# Substitutions in an antibody Fv against an HTH arsR-type domain-containing protein

Target, an HTH arsR-type domain-containing protein: MSSFDIDKLDDVIHSRLRLGIMTLLADSEAETFNALKEALKATQGNLSIQLRKLEEAGYVSIDKQIVSRKTLTTARLTPEGRKAFDAYLEALYSMVGRKPD

Starting Fv, numbered sequentially along each chain: VH: DVQLQESGPSLVKPSQTLSLTCSVTGDSIEYYRLSWIRKFPGNRLEYMGYVGYKGRKFYNPSLKSRISITRDTSKNQYYLDLNSVTTEDTATYYCANASGDYWGQGTLVTVSA VL: DIVLTQSPATLSVTPGNSVSLSCRASQSISDYLHWYQQKSHESPRLLIKFASELVSGIPSRFSGSGSGTDFTLSINSVETEDFGMYFCQQVLEQPNTFGGGTKLEIK

Backbone model:
Amino acid sequence: MSSFDIDKLDDVIHSRLRLGIMTLLADSEAETFNALKEALKATQGNLSIQLRKLEEAGYVSIDKQIVSRKTLTTARLTPEGRKAFDAYLEALYSMVGRKPD
Amino acid sequence: DVQLQESGPSLVKPSQTLSLTCSVTGDSIEYYRLSWIRKFPGNRLEYMGYVGYKGRKFYNPSLKSRISITRDTSKNQYYLDLNSVTTEDTATYYCANASGDYWGQGTLVTVSA
Amino acid sequence: DIVLTQSPATLSVTPGNSVSLSCRASQSISDYLHWYQQKSHESPRLLIKFASELVSGIPSRFSGSGSGTDFTLSINSVETEDFGMYFCQQVLEQPNTFGGGTKLEIK
């Protein structure tokens, strides 16, 4: 009956917080760390860990700049991250049997 | 801080397999994507491929029948195997992380009889 | 594969002068272009991400511009430590190809 492949559901993306990060970045060119933290209602420590996992997987790019002795961190989706997110969504829709319009 | 270092033989005979290791210190490689890149004499750079989370891979089509890139998370290492080498495979070989801000020092591999 | 053509192949400059290095892509890559510097006997050093984002720790005399197919790396007031090879890399699609390089040398 089901034709979905569970291994195509990307575990780097399949996490409540990491899926949220990927979703927000797919809609924008870049987001600051604080914007992501507020939108996802995440703690600073947990968000930092999850962003790093996405960065080392090659799905997001993190830019850190020092402005007035404070770090400004921004994230953006890489082309490989966008492709992985699209594939994740396709796998998820195949599993649940429908696509949004 | 994260450090990458290539290791392996500096001289390989034609038709043999070139085998290199990239050792990573300063972090666990479980979620990492690591690339192999080589630089030929004359300064041409070639992206060879990567291995990432759960061993997911990409190989440059120009090398696809000859290349294997693997990893061992328990040893925090990545491996490059290039089969059936010729003198045209003489190059400096680098490993690099996904963002491109960490590179190993590079290792020169000469393919010669 | 996306071909990146760098020009000139060699650029001779007196320290203190400013230069621009060109990278042209065979098809649009939006802003998915990185710039690297490589000095003799060293590994490549990432200078610029996504056409214009200066990497932390890189001197502000380096800047990048362009999108689509035409990209420029600018070095304002070249210093003696800037001599070496410069490469562009497209990061839009695999394989992430490199340009042929521009050698920056002392005049």

All structures and effects reported here were computed by structure prediction, and none was measured.

## Step 1: light S30→K + light L92→K

Light S30→K + light L92→K was predicted to make the Fv a tighter binder than the starting design. In CDR-L1, S30 had made no lasting contact, whereas lysine formed a salt bridge with target E29. In CDR-L3, L92 had rested against target P79, which K92 only grazed. Light E53 also came to lie against target D63. The new charge pair was a plausible source of the gain, although neither substitution was tested alone. Both entered the working design.

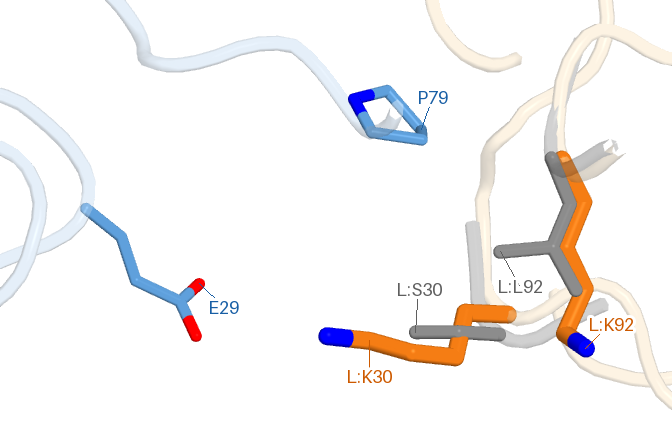
Light S30→K + light L92→K near target E29 and P79, with old side chains gray, new ones orange and target residues blue. In every panel, a dashed line is a polar contact in that particular model; the text goes by what most predictions agree on, which may be fewer bonds.

## Step 2: heavy Y31→V + light F50→Q

Against the working design, heavy Y31→V + light F50→Q likely lost heavily on binding. Heavy Y31 in CDR-H1 had lain against target V12 and K53, and light F50 in CDR-L2 against target S61 and R76. The variant could not be placed reliably on the target. Removing both aromatic rings probably cost too much contact surface, and the pair was discarded.

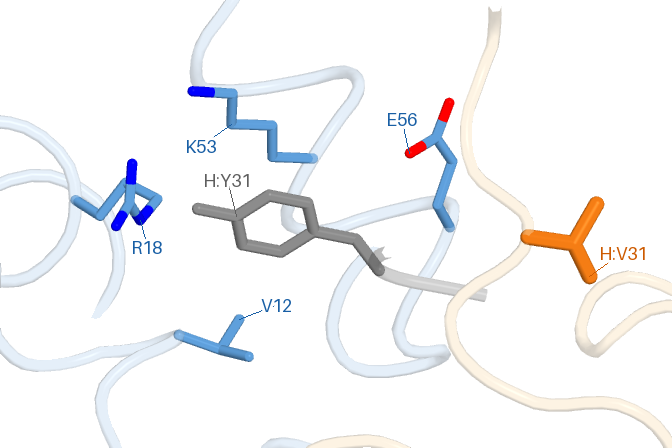
Heavy Y31→V, laid onto the earlier pose, with target V12, R18, K53 and E56.

## Step 3: light E53→I

Given light E53→I, the Fv was expected to bind the target better. This CDR-L2 glutamate had formed a salt bridge with target R76 but also pressed against the like-charged target D63. Isoleucine kept the D63 contact without the charge. Relief of repulsion apparently outweighed the lost bridge, perhaps because light D31 also paired with R76. I53 was carried forward.

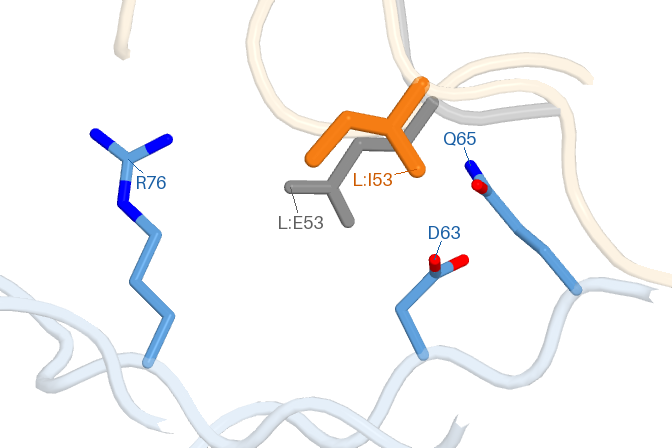
Light E53→I with target D63, Q65 and R76.

## Step 4: light F50→I

Light F50→I was predicted to make the Fv a much looser binder than the working design. Where phenylalanine had covered target S61 and R76, isoleucine only brushed R76, and the neighboring framework residue light K49 lost its hydrogen bond to S61. Hydrophobicity alone therefore seemed insufficient, possibly because a flat ring lies better along an arginine than a branched side chain does. F50 was kept.

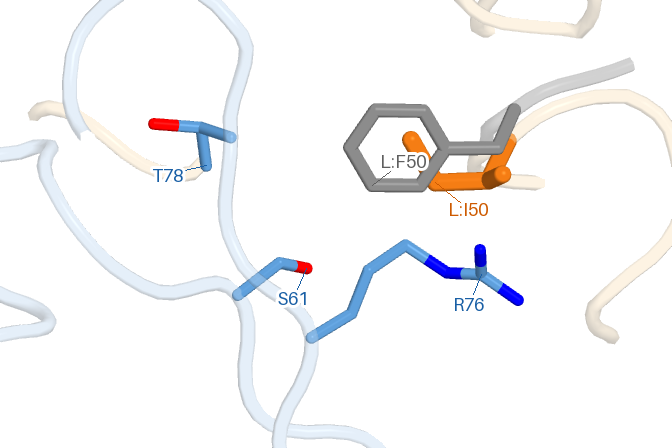
Light F50→I with target S61, R76 and T78.

## Step 5: heavy Y31→D

Compared with the working design, heavy Y31→D likely lost by a wide margin on binding. Aspartate still touched target V12, but the contact with target K53 and the backbone-to-backbone hydrogen bond with target A57 disappeared. Heavy R33 also came away from A57. A short, charged side chain appeared unable to keep CDR-H1 seated, and Y31 was retained.

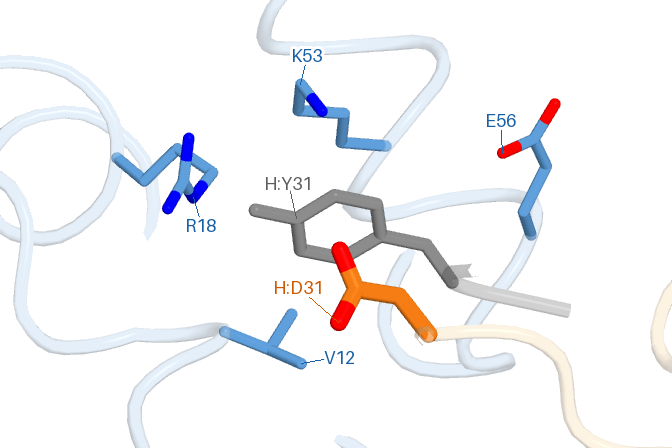
Heavy Y31→D with target V12, R18, K53 and E56.

## Step 6: heavy Y50→H + light F50→A

With heavy Y50→H + light F50→A, the Fv was expected to bind far worse. Heavy Y50 in CDR-H2 had only skimmed target E80, while light F50 had covered target S61 and R76. No dependable binding arrangement emerged. Loss of the light-chain ring would fit step 4, but a contribution from the histidine could not be excluded. Neither substitution was adopted.

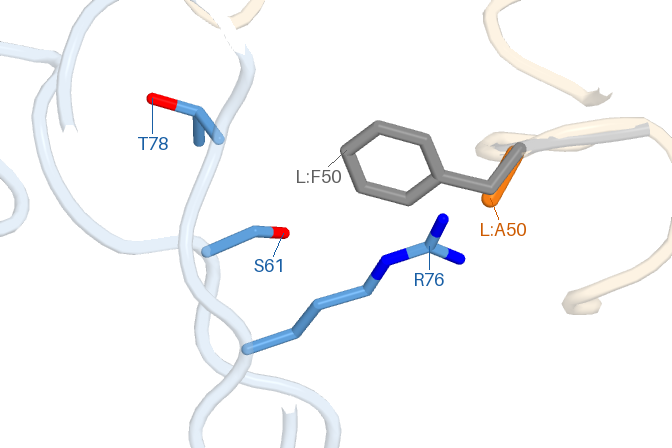
Light F50→A, laid onto the earlier pose, with target S61, R76 and T78.

## Step 7: light Y32→R + light L54→E

Light Y32→R + light L54→E likely made the Fv a far looser binder than the working design. Y32 in CDR-L1 had leaned on target P79, and L54 in CDR-L2 had been in marginal contact with target D63. The variant's placement was uncertain. Arginine removed a ring from beside the proline, and glutamate may have restored negative charge near D63. Either could have been responsible, and both were dropped.

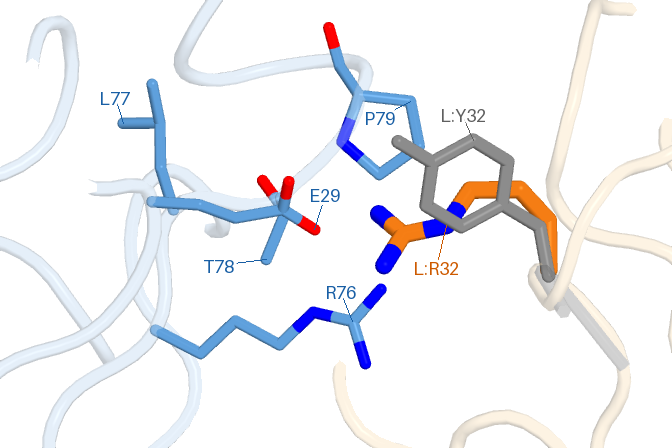
Light Y32→R, laid onto the earlier pose, with target E29, R76, T78 and P79.

## Step 8: heavy Y31→H

Against the working design, heavy Y31→H lost on predicted binding. Histidine preserved the contact with target V12 and the backbone hydrogen bond to target A57, but no longer reached target K53. Light K49 gained a salt bridge with target D63. The penalty was milder than with aspartate, suggesting that a smaller ring could do part of the tyrosine's job. Y31 stayed.

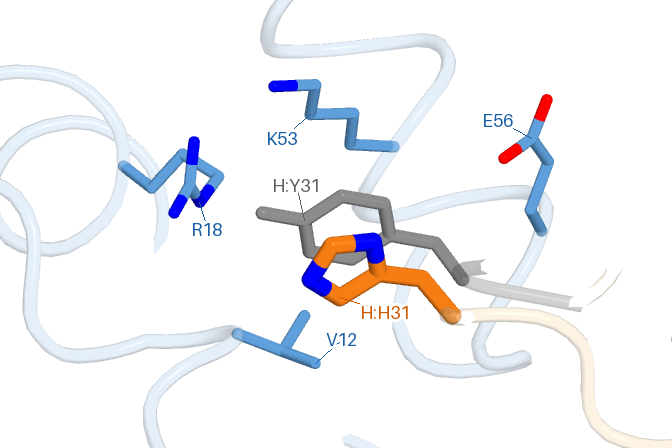
Heavy Y31→H with target V12, R18, K53 and E56.

## Step 9: light D31→E

Given light D31→E, the Fv was expected to bind worse. The CDR-L1 aspartate had formed a salt bridge with target R76, whereas glutamate lost that bridge and sat near the like-charged target E29. One extra methylene apparently misplaced the carboxylate, so D31 was kept.

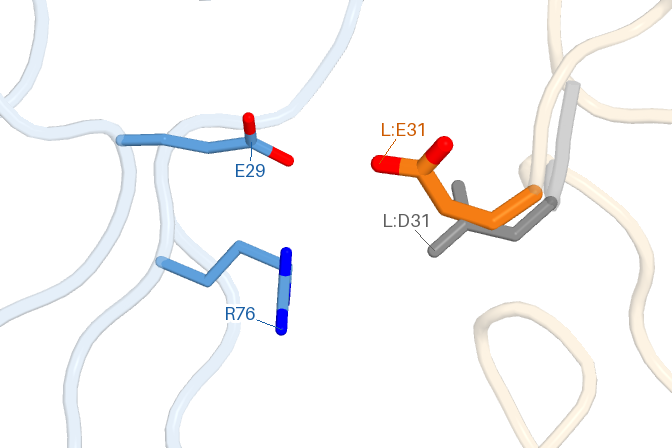
Light D31→E with target E29 and R76.

## Step 10: heavy R33→I + heavy R56→Y

Heavy R33→I + heavy R56→Y was predicted to loosen binding greatly relative to the working design. R33 in CDR-H1 had formed a salt bridge with target E80, contacted target A57 and hydrogen-bonded backbone to backbone with target E56. R56 in CDR-H2 had lain against target D10 in a salt bridge. The variant had no reliable docked position, plausibly because neutral side chains left these acids unpaired. The individual effects were not separated, and both arginines were retained.

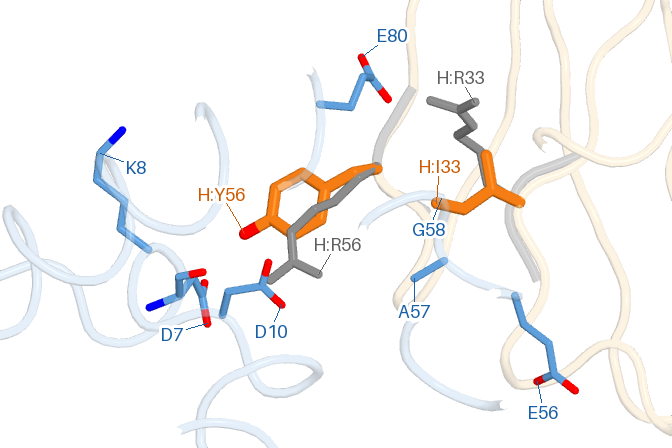
Heavy R33→I + heavy R56→Y, laid onto the earlier pose, with target D10, E56, A57 and E80.

## Step 11: heavy A98→L

Against the working design, heavy A98→L likely lost badly on binding. The CDR-H3 alanine had lightly touched target E55, E56, A57 and G58, and with leucine the complex could not be modelled with confidence. Those faint contacts may have marked a space too shallow for a larger side chain. A98 was kept.

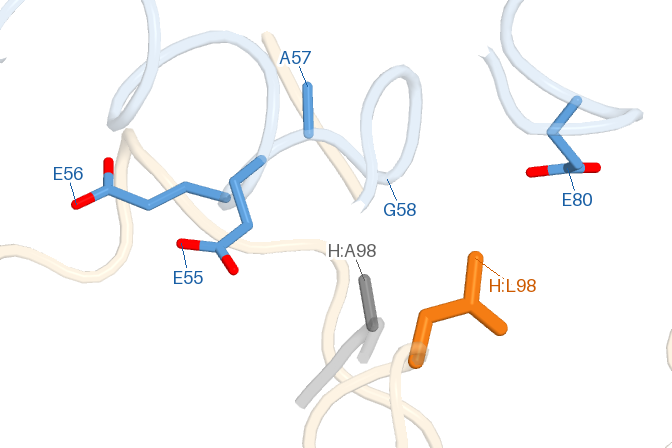
Heavy A98→L, laid onto the earlier pose, with target E55, E56, A57 and G58.

## Step 12: heavy D27→Y

With heavy D27→Y, the Fv was expected to bind much worse. The CDR-H1 aspartate had formed a salt bridge with target R52 while lying near the like-charged target E56. Tyrosine rested against E56 and gave up the bridge. In contrast to step 3, the charge pair seemed to matter more than the repulsion that accompanied it, and D27 remained.

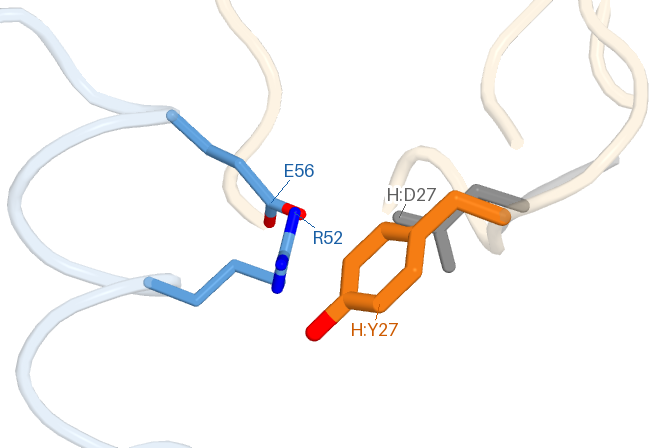
Heavy D27→Y with target R52 and E56.

## Step 13: heavy Y53→T

Heavy Y53→T likely made the Fv a tighter binder than the working design. The CDR-H2 tyrosine had contacted target D11 and V12, and threonine kept only V12. However, heavy K54 gained a salt bridge with target D7, heavy N97 gained a hydrogen bond to target E56, and heavy D27 was no longer close to E56. The smaller residue may have let the heavy-chain loops settle more favorably. T53 joined the working design.

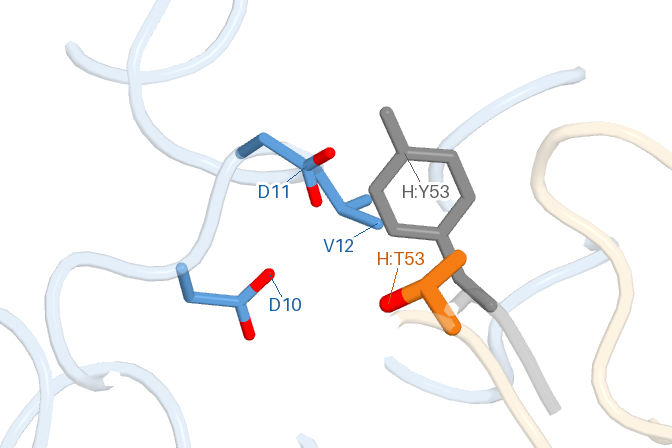
Heavy Y53→T with target D10, D11 and V12.

## Step 14: light Y32→W

Against the working design, light Y32→W lost on predicted binding. Tyrosine had rested on target P79, and tryptophan extended this contact to target R76 and T78. The contacts did not explain the loss. Y32 was retained.

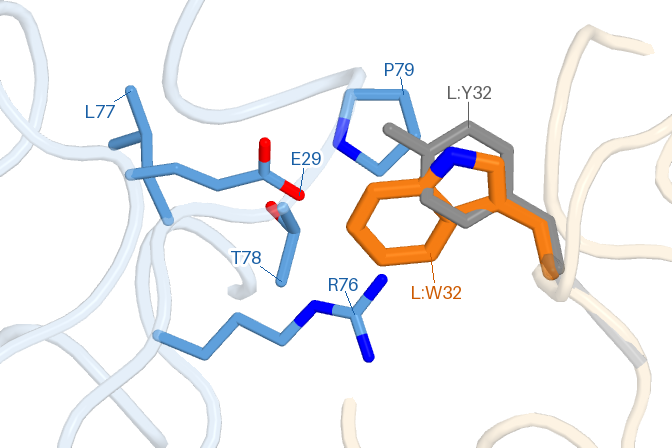
Light Y32→W with target R76, T78 and P79.

## Step 15: heavy Y50→S + heavy T53→P

Given heavy Y50→S + heavy T53→P, the Fv was expected to bind worse. Serine lost the tyrosine's slight contact with target E80, while proline, like threonine, touched target V12. The gains of step 13 were reversed: the heavy K54 bridge to target D7 and the heavy N97 bond to target E56 vanished, and heavy D27 again approached E56. Heavy Y32 also lost a hydrogen bond to target R52. Either substitution could have reshaped CDR-H2, and neither was kept.

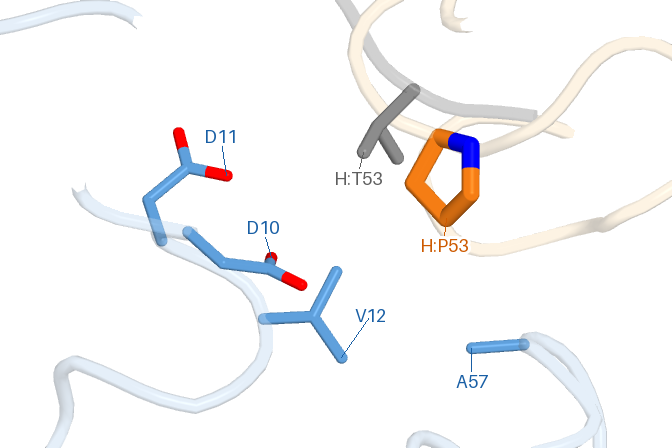
Heavy T53→P with target D10, D11, V12 and A57.

## Final design

The best design carried light S30→K + light E53→I + light L92→K + heavy Y53→T. It was predicted to bind far better than the starting Fv, with a confidently modelled interface, although the light K30 bridge to target E29 was not among its final contacts.

Final sequence: VH: DVQLQESGPSLVKPSQTLSLTCSVTGDSIEYYRLSWIRKFPGNRLEYMGYVGTKGRKFYNPSLKSRISITRDTSKNQYYLDLNSVTTEDTATYYCANASGDYWGQGTLVTVSA VL: DIVLTQSPATLSVTPGNSVSLSCRASQSIKDYLHWYQQKSHESPRLLIKFASILVSGIPSRFSGSGSGTDFTLSINSVETEDFGMYFCQQVKEQPNTFGGGTKLEIK

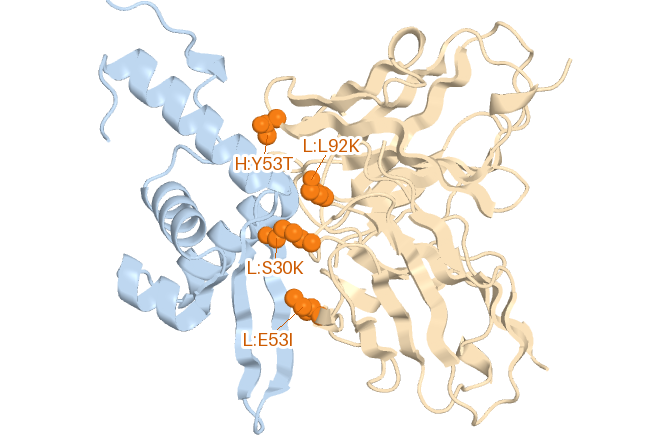
The final complex, with the target pale blue, the Fv pale orange and side chains differing from the start as orange spheres.

## What the predictions favored

The predictions favored aromatic side chains at specific sites: tyrosine at heavy 31 against target V12 and K53, phenylalanine at light 50 against target S61 and R76, and tyrosine over tryptophan at light 32 against target P79. They favored aspartate at heavy 27 and light 31, paired with target R52 and R76. Basic residues at heavy 33, 54 and 56 met target E80, D7 and D10, respectively, and the light 30 and 92 lysines were favored as a pair.

Elsewhere, the preference was for neutral isoleucine at light 53 beside target D63, compact threonine at heavy 53 beside target V12, and small alanine at heavy 98. The changes to avoid were removing the rings at heavy 31 or light 50, adding bulk at heavy 98 or light 32, placing an acid at light 53, and disrupting the aspartate bridges, even by a change to glutamate at light 31.